A leucine directly after a run of three acidic residues was the landmark of this site, an exposed hydrophobic side chain amid negative charge. It belonged to the target, a fatty acid kinase subunit A-like middle domain-containing protein from Bacillota.

Target sequence: MLEFKYDTQLLIEGEDLDEDVISRYFTENFKGDCLLAVGDEELIKIHFHTNEPWKVLEYCATLGEIYDIVVEDMDRQSRGLKG

Starting antibody Fv: VH: EVQLVQSGAEVKKPGSSVKVSCKASGGTFSYYAISWVRQAPGQGLEWMGGIYPLFDVTNYAQKFQGRVTITADESTSTAYMELSSLRSEDTAVYYCARKGLSSSLTYFISWGQGTLVTVSS VL: NFMLTQPHSVSESPGKTVTISCTRSSGSISRKKVYWYQQRPGSAPTTVIYRNDKRPSGVPDRFSGSIDSSSNSASLTISGLKTEDEADYYCQSSHSSSPLKVFGGGTKLTVL

Modelled complex:
């Protein structure tokens, strides 16, 4: 049983993005692991393992246009099922 | 030290294509965005497009959309810019430049030496 | 669909201060970051200012950048001018709604 089952990935396109601010918000406000928040002021890639991917998507949508969104259930995948 | 080494000068005929390479050293290749910028003789800088290899995202200036293709090969740490349907006004020095993807490195850390492409009949 | 307008040339004496302007034709200068590049003859450009007012490692602190929202412009200021500062200078910013980049026309700085 995985502690955080959803592999959540997306891109954020914006104007004044700050990866350090975003990383800190994730650390302070979301339960999860394997955080990747990297990029520049216009494009940020997010990778995060969490049980509440909808909260992540909602926050990221406040920062800019979100796209290339992938949410996969890793617990199902570990059982040979479609995630 | 981070360096970008570009392929050598080329002479091309109108209507043909050119593919310029830009090999990166130092640091993890995918942690940089690679841009292509050209400069016609006696003229200013013109942004052509760029690629985020880590994100697999490519952006093109509208002027070049349909004629330019930018790619990256992470295994060889090399970016490529291909410009098709060459015209005489495409004669220029073509530069690659890379920008870091962290908040302290979001500027062009290094520029290639430039590749002169001459388009003549 | 916007332009960045720079003076074609500026000149000043060693030890003095020069300011190079970069005026944006549409959209707000304040919404997208401005970058400044130095290009000496026969050489590739190098970055002297990024994200409006920050200096890359190795760039002297006599180079500074600023934004003026009221005139919709950015400025590169070089104090304590040295003969080695003689170069072409370009500003650069992005389209309002996309990551597309636009360079200014360039300014030739002469140090007399």
């Amino acid at each position: 049983m995985l502690e955080f089952k959803y592999d959540t990935q997306l891109l954020i396109e914006g104007e004044d993005l700050d990866e350090d601010v975003i990383s800190r918000y994730f650390t302070e406000n979301f339960k999860g692991d394997c955080l990747l928040a990297v990029g520049d002021e216009e494009l940020i890639k997010i990778h995060f393992h969490t049980n509440e991917p909808w909260k992540v998507l909602e926050y990221c949508a406040t920062l800019g246009e979100i796209y290339d969104i992938v949410v996969e259930d890793m617990d199902r995948q570990s059982r040979g099922l479609k995630g | 030290e981070v360096q970008l080494v570009q392929s050598g000068a080329e002479v091309k005929k109108p209507g043909s294509s050119v593919k310029v390479s830009c090999k990166a050293s130092g640091g993890t290749f995918s942690y940089y965005a690679i841009s292509w910028v050209r400069q016609a003789p006696g003229q200013g800088l013109e942004w052509m497009g760029g690629i985020y290899p880590l994100f697999d995202v490519t952006n093109y200036a509208q002027k070049f959309q349909g004629r330019v293709t930018i790619t990256a090969d992470e295994s060889t740490s090399t970016a490529y810019m291909e410009l098709s349907s060459l015209r005489s006004e495409d004669t220029a020095v073509y530069y690659c430049a890379r920008k870091g993807l962290s908040s302290s490195l979001t500027y062009f850390i290094s520029w290639g030496q430039g590749t002169l492409v001459t388009v003549s009949s | 669909n916007f332009m960045l307008t720079q003076p074609h040339s500026v000149s000043e004496s060693p030890g003095k201060t020069v300011t190079i302007s970069c005026t944006r034709s549409s959209g707000s200068i304040s919404r997208k970051k401005v970058y400044w590049y130095q290009q000496r003859p026969g050489s590739a450009p190098t970055t002297v200012i990024y994200r409006n007012d920050k200096r890359p490692s190795g760039v002297p602190d006599r180079f500074s950048g600023s934004i003026d929202s009221s005139s919709n412009s950015a400025s590169l200021t070089i104090s304590g001018l040295k003969t080695e500062d003689e170069a072409d200078y370009y500003c650069q910013s992005s389209h309002s709604s996309s990551p597309l980049k636009v360079f200014g026309g360039g300014t030739k700085l002469t140090v007399l």

Nothing here was measured: the structures were predicted, and every binding outcome was inferred from them. Numbering is sequential along each chain. Antibody residues are marked heavy or light, and all others are the target's.

At the start, heavy CDR-H2 covered that leucine, Leu43, while CDR-H3 and the light chain met Asp40, Glu41, Glu42 and nearby acids. Each mutant was compared with the best design so far, called the reference.

## Mutant 1: heavy F55V

Heavy Phe55 in CDR-H2 lay across Leu11, Val38, Gly39, Leu43 and Lys45 on the target's strands. The swap to valine was predicted to weaken binding greatly. No reliable pose emerged, but valine was probably too short to cover this patch.

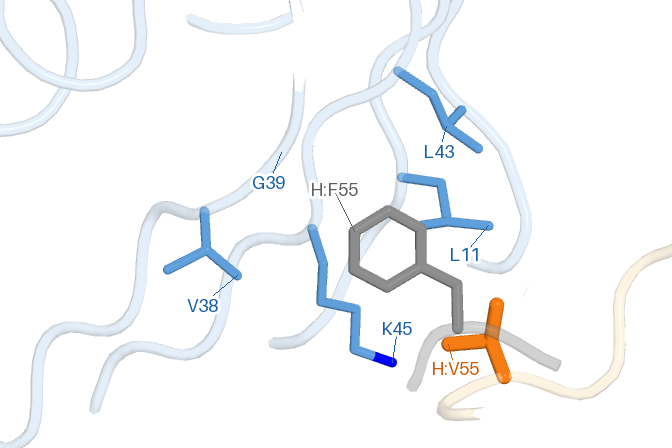
Heavy F55V is overlaid on the earlier pose, with the old side chain gray, the new one orange, and target Leu11, Val38, Gly39, Leu43 and Lys45 blue. The close-ups each come from a single predicted structure, whose polar contacts are dashed; the discussion ignores those that don't recur across predictions.

## Mutant 2: heavy Y52M and S102T, light P99K

Heavy Tyr52 hydrogen-bonded to Asp40 and rested against it and Leu43. Heavy Ser102 grazed Glu19 and Gly39, as light Pro99 did Glu13 and Glu42. Together the swaps were predicted to weaken binding sharply. The complex could not be modelled with confidence. Losing the tyrosine's hydrogen bond may have mattered, though that swap was never isolated.

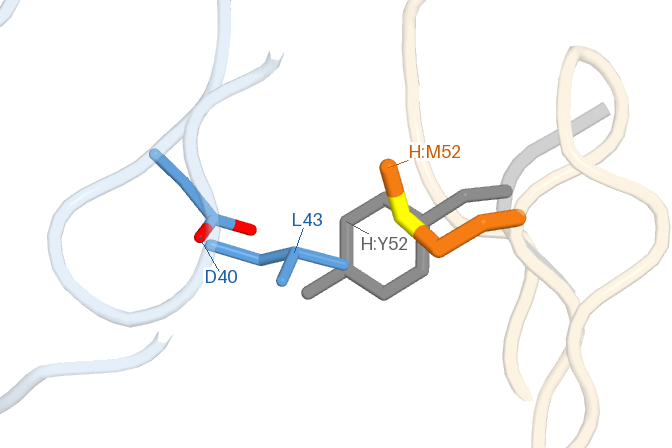
Heavy Y52M is laid onto the earlier pose beside Asp40 and Leu43.

## Mutant 3: heavy F55L

Leucine replaced the heavy Phe55 ring on the patch around Leu11 and Leu43. Predicted binding was far weaker, and the antibody's placement was uncertain. Taken with valine, this suggested that hydrophobicity alone was insufficient and that the ring's flat shape mattered.

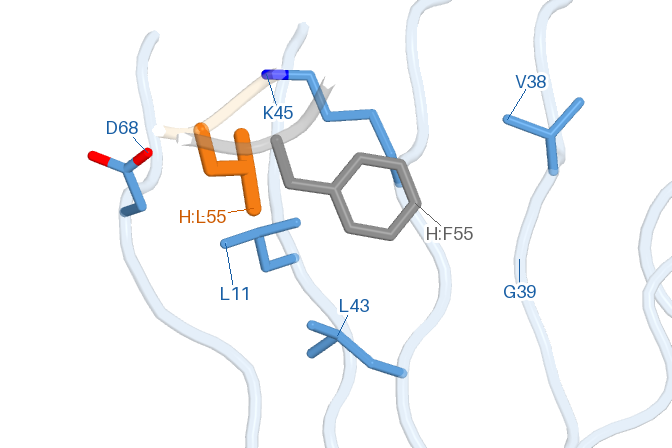
Heavy F55L is superimposed on the earlier pose near Leu11, Val38, Leu43 and Lys45.

## Mutant 4: heavy K99N, light R31A and S96A

Heavy Lys99 formed a salt bridge with Asp40, and light Arg31 with Glu15, which light Ser96 also brushed. This set was predicted to weaken binding severely. It gave no dependable pose. Removing positive charge opposite an acidic surface was a plausible cause, with each swap's share unknown.

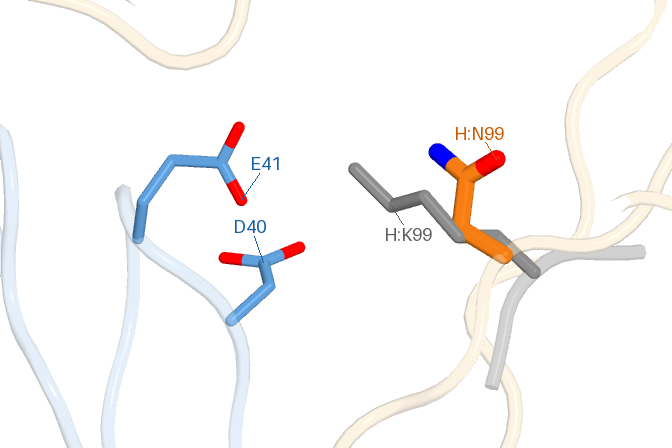
Heavy K99N is shown with Asp40 and Glu41.

## Mutant 5: heavy F55W, L101F and S103D

Heavy Phe55 covered the hydrophobic patch, heavy Leu101 made a backbone hydrogen bond with Gly39, and heavy Ser103 hydrogen-bonded to Asp20. A large weakening of binding was predicted, with no trustworthy pose to explain it. Tryptophan may have fitted poorly, and the new aspartate may have repelled Asp20.

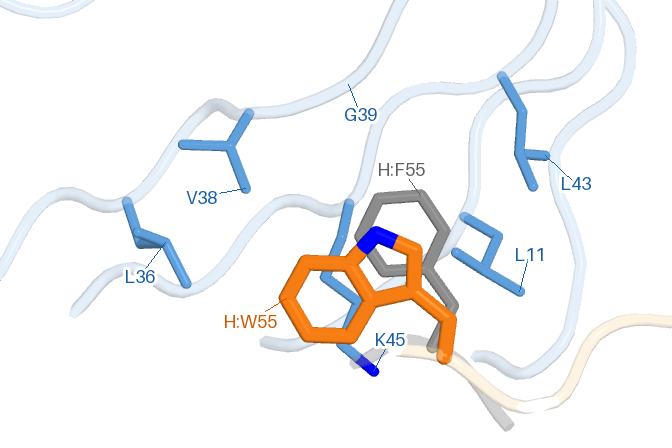
Heavy F55W appears among Leu11, Leu36, Val38, Gly39, Leu43 and Lys45.

## Mutant 6: heavy L101F and S102G, light P99R

In CDR-H3, heavy Leu101 sat on Gly39 and heavy Ser102 skimmed Glu19 and Gly39. In CDR-L3, light Pro99 hardly reached Glu13 and Glu42. The combination was predicted to strengthen binding and became the reference.

Heavy Phe101 lay against Val38 and Gly39. Heavy Gly102 took over the backbone hydrogen bond to Gly39, and its backbone also bonded to Glu19. Light Arg99 formed a salt bridge with Glu13 and leaned on Glu42 and Leu43, while heavy Lys99 gained a bridge to Glu41. A broader ring, a more flexible backbone and complementary charge could each have helped.

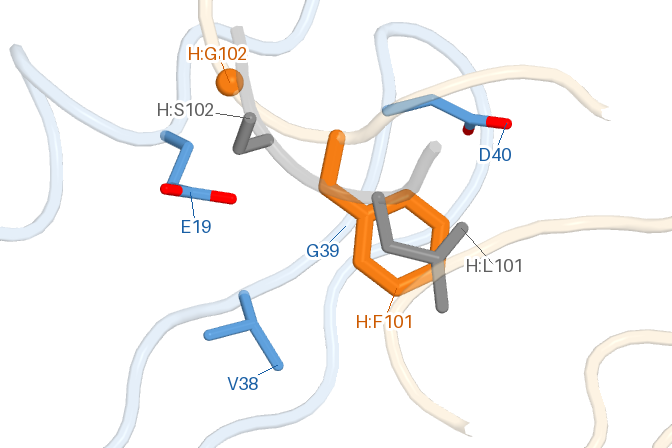
Heavy L101F and S102G are drawn with Glu19, Val38, Gly39 and Asp40.

## Mutant 7: light K101S

Light Lys101 in CDR-L3 paired with Glu42. Serine there was predicted to weaken binding greatly, and no convincing pose remained. Because serine is short and uncharged, this lone swap pointed to the salt bridge as an anchor.

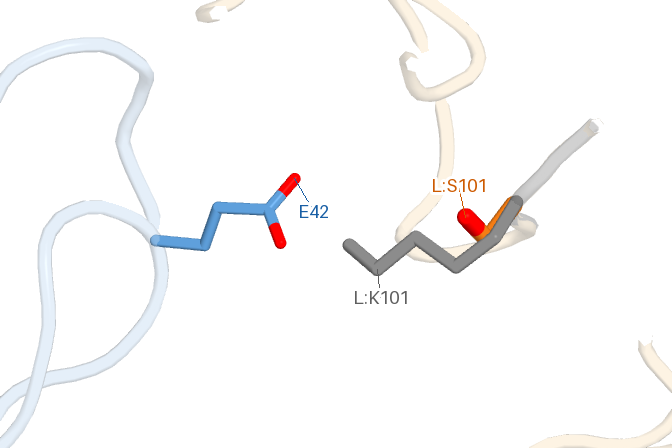
Light K101S is overlaid on the earlier pose next to Glu42.

## Mutant 8: heavy V57I

Heavy Val57 in CDR-H2 rested on Leu43. Enlarging it to isoleucine was predicted to weaken binding. Heavy Ile57 only grazed Leu11, Leu43 and Tyr67, while heavy Phe55 lost contact with Val38 and light Lys32 with Glu15. The extra bulk probably disturbed a close fit.

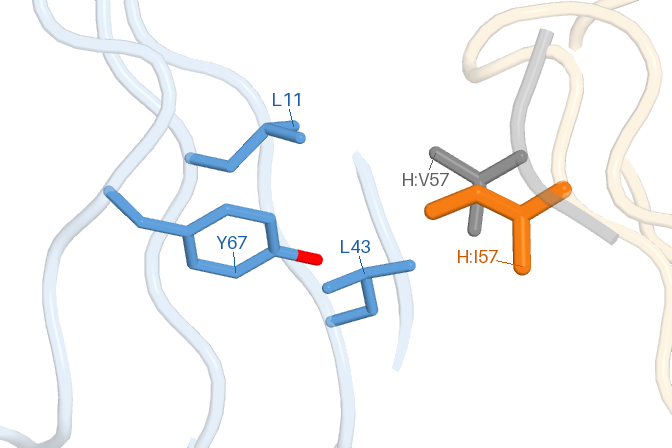
Heavy V57I is shown near Leu11, Leu43 and Tyr67.

## Mutant 9: light R31Y

Light Arg31 in CDR-L1 lay against Glu15, in a target loop, and formed a salt bridge with it. With tyrosine, predicted binding weakened. Light Tyr31 still touched Glu15 and hydrogen-bonded to it, but heavy Gly102 lost its bond to Glu19. A neutral hydrogen bond apparently did not make up for the charge.

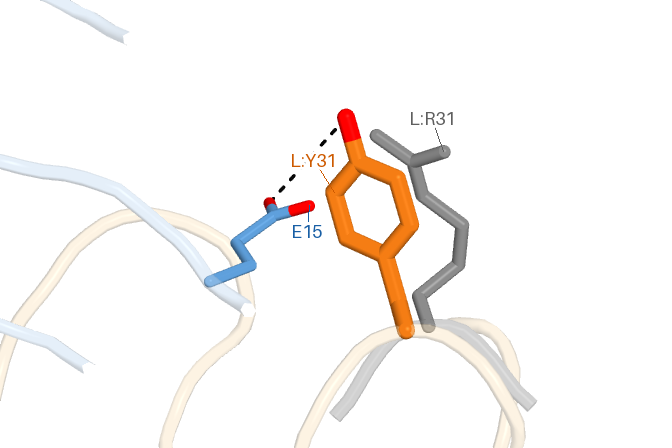
Light R31Y is drawn beside Glu15.

## Mutant 10: heavy P53I

Heavy Pro53 in CDR-H2 had no lasting contact with the target. The swap to isoleucine was predicted to strengthen binding and was carried forward. Heavy Ile53 made no steady contact either, and light Lys33 lost its packing against Asp16, so the contacts did not explain the gain. Replacing proline may have let the loop settle differently.

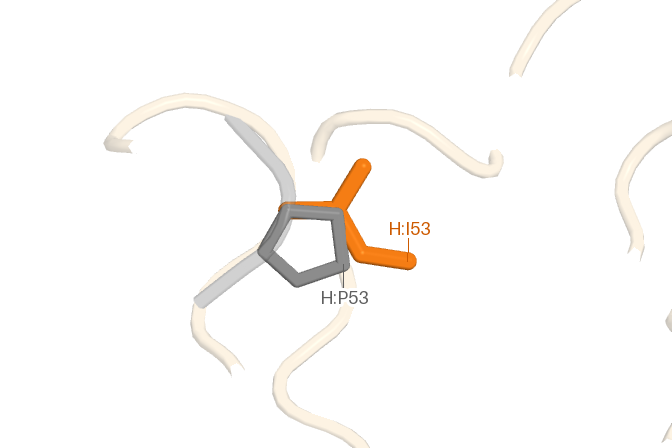
Heavy P53I is shown with no target residue close enough to draw.

## Mutant 11: heavy F55W and V57L

Heavy Phe55 touched Leu11, Val38, Leu43 and Lys45, with heavy Val57 also on Leu43. Enlarging both was predicted to weaken binding substantially. Heavy Trp55 no longer reached Leu11, and heavy Leu57 merely brushed Leu11, Leu43 and Tyr67. As with mutant 8, larger side chains seemed to fit this patch less well, although either swap could have dominated.

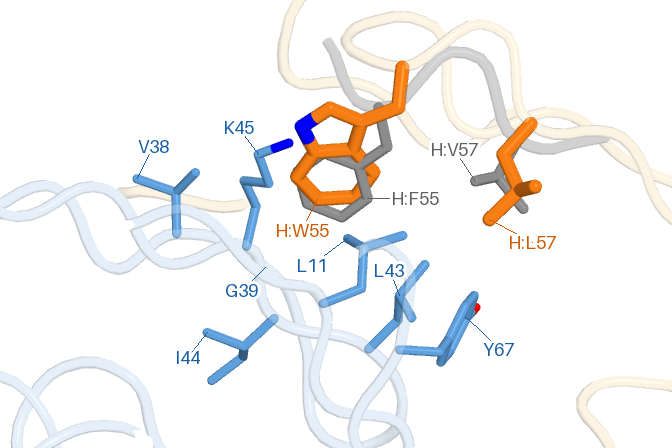
Heavy F55W and V57L appear with Leu11, Val38, Leu43, Lys45 and Tyr67.

## Mutant 12: heavy F55T, F101Y and S104D

Heavy Phe55 covered its patch, heavy Phe101 lay on Val38 and Gly39, and heavy Ser104 lightly touched Glu19 and Asp20. These swaps were predicted to weaken binding.

Heavy Thr55 kept only Leu11 and Lys45, heavy Tyr101 met Glu19 and Val38, and heavy Asp104 found no stable partner. Heavy Gly102 lost its bond to Glu19. New contacts from heavy Tyr31 to Leu36 and Val38, and from heavy Leu54 to Lys45, perhaps cushioned the loss of the ring.

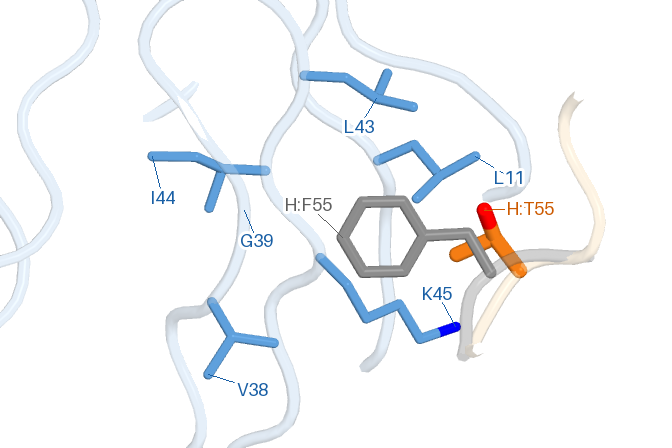
Heavy F55T is shown against Leu11, Val38, Leu43 and Lys45.

## Mutant 13: heavy Y107R, light K32R

Heavy Tyr107 in CDR-H3 had no regular target partner, while light Lys32 touched Glu15 and formed a salt bridge with Glu42. The arginines were predicted to strengthen binding, and both entered the reference. Heavy Arg107 bridged to Glu19 and Asp20 on a target helix, whereas light Arg32 kept the lysine's contacts. The new charge pairing was the likelier source of the gain, though neither swap was made alone.

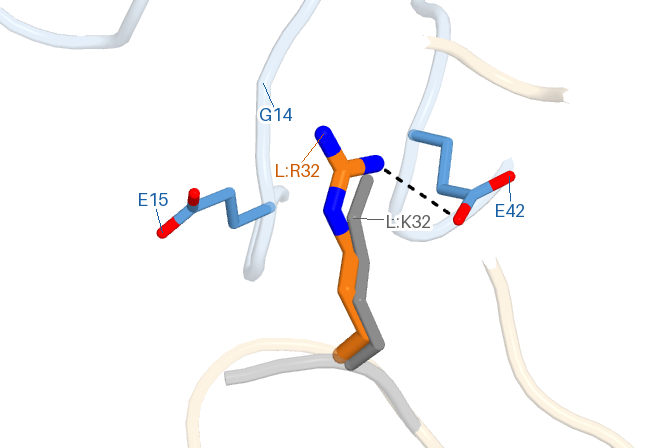
Light K32R is drawn with Gly14, Glu15 and Glu42.

## Mutant 14: heavy Y31R, light R32K and R99K

Heavy Tyr31 in CDR-H1 skimmed Leu36. Light Arg32 engaged Glu15 and Glu42, and light Arg99 lay along Glu13, Glu42 and Leu43. Binding was predicted to weaken greatly with these swaps.

Heavy Arg31 touched Val38, and both lysines preserved their positions' salt bridges. However, light Lys99 no longer packed against Glu13 or Glu42, heavy Phe55 lost Ile44, and heavy Arg107 lost its bridge to Glu19. Arginine's broad tip at light position 99 may have supplied packing as well as charge, but the effects could not be separated.

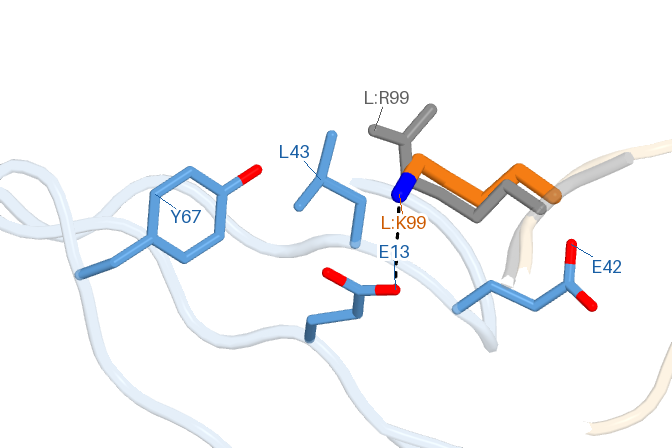
Light R99K is shown among Glu13, Glu42, Leu43 and Tyr67.

## Mutant 15: heavy F101L and R107Y, light R32K

These swaps restored starting residues where heavy Phe101 met Val38 and Gly39, heavy Arg107 met Glu19 and Asp20, and light Arg32 met Glu15 and Glu42. The prediction was for much weaker binding.

Heavy Leu101 missed Val38 and heavy Tyr107 left the helix acids, while light Lys32 retained its partners. Hydrogen bonds returned from heavy Gly102 to Gly39 and from heavy Ser103 to Asp20, apparently too little to offset the lost packing and charge.

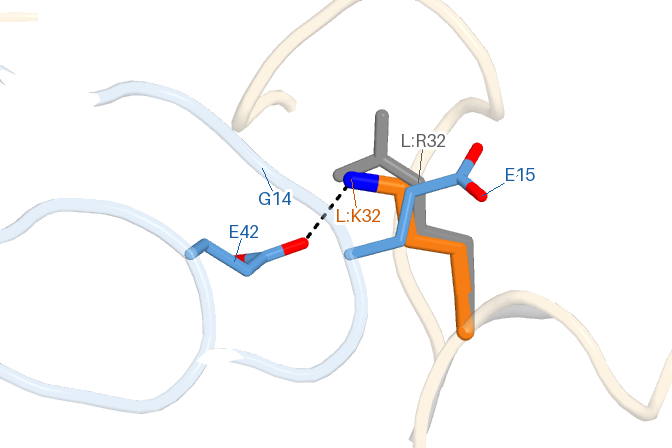
Light R32K appears beside Gly14, Glu15 and Glu42.

## Mutant 16: light R31A and S98D

Light Arg31 by now rested on Glu15 without a salt bridge, and light Ser98 just reached Glu13. The pair of swaps was predicted to weaken binding. Light Ala31 scarcely met Glu15, and light Asp98 held no steady contact. Both made the antibody more negative, which probably suited this acidic surface poorly.

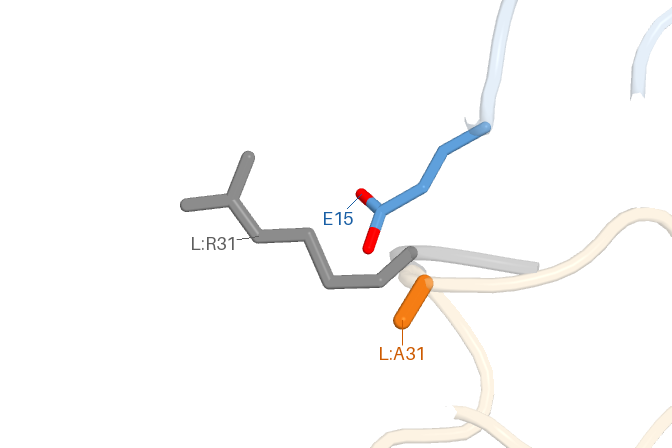
Light R31A is shown next to Glu15.

## Mutant 17: light R32Y

Light Arg32 leaned on Glu15 and paired with Glu42. Tyrosine left predicted binding about the same, and the reference was retained. Light Tyr32 kept the Glu15 contact but lost the salt bridge. Light Arg99 stopped packing against Glu42 and Leu43, while heavy Arg107 gained packing against Glu19. The lost bridge seemed dispensable, perhaps because light Lys101 and Ser94 still held Glu42.

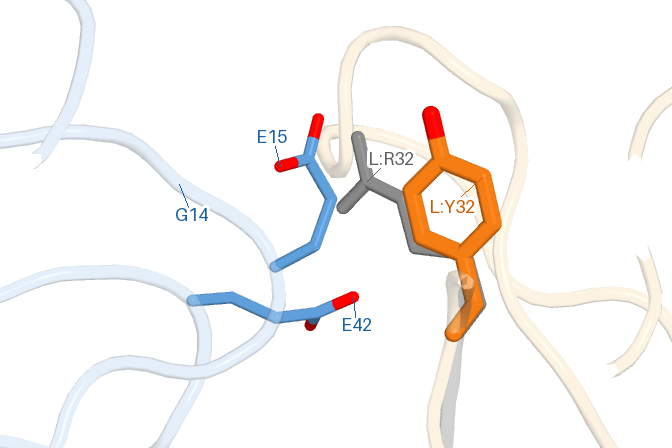
Light R32Y is drawn with Gly14, Glu15 and Glu42.

## The resulting design

The best design was mutant 13, carrying heavy P53I, L101F, S102G and Y107R with light K32R and P99R. It was predicted to bind far more strongly than the starting antibody, with a confidently modelled interface.

Final sequences: VH: EVQLVQSGAEVKKPGSSVKVSCKASGGTFSYYAISWVRQAPGQGLEWMGGIYILFDVTNYAQKFQGRVTITADESTSTAYMELSSLRSEDTAVYYCARKGFGSSLTRFISWGQGTLVTVSS VL: NFMLTQPHSVSESPGKTVTISCTRSSGSISRRKVYWYQQRPGSAPTTVIYRNDKRPSGVPDRFSGSIDSSSNSASLTISGLKTEDEADYYCQSSHSSSRLKVFGGGTKLTVL

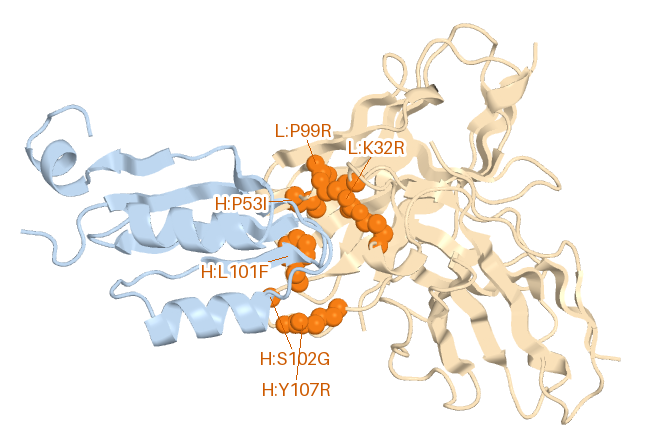
The whole final complex shows the target in pale blue, the antibody in pale orange, and the side chains that differ from the start as orange spheres.

## What the target wanted

The predictions favored a closely fitted hydrophobic contact surrounded by positive charge. On the strand patch of Leu11, Val38 and Leu43, they preferred phenylalanine at heavy 55 and valine at heavy 57. Heavy Phe101 and Gly102 were favored as part of a group, and isoleucine beat proline at heavy 53 without a steady target contact.

Around the acidic run, heavy Tyr52 and Lys99 held Asp40. Glu41 paired with heavy Lys99 and light Arg51 and hydrogen-bonded to light Tyr35. At Glu42, light Lys101 had the strongest support from a single swap, whereas light 32 accepted tyrosine. Farther out, the favored design placed arginines at light 99 for Glu13, light 31 for Glu15, and heavy 107 for Glu19 and Asp20, with light Lys33 at Asp16.

The predictions argued against shrinking heavy Phe55, enlarging heavy Val57, or removing the charge of light Lys101 or Arg31. Tryptophan at heavy 55 and new aspartates near the target's acids also looked unfavorable, although they appeared only alongside other swaps.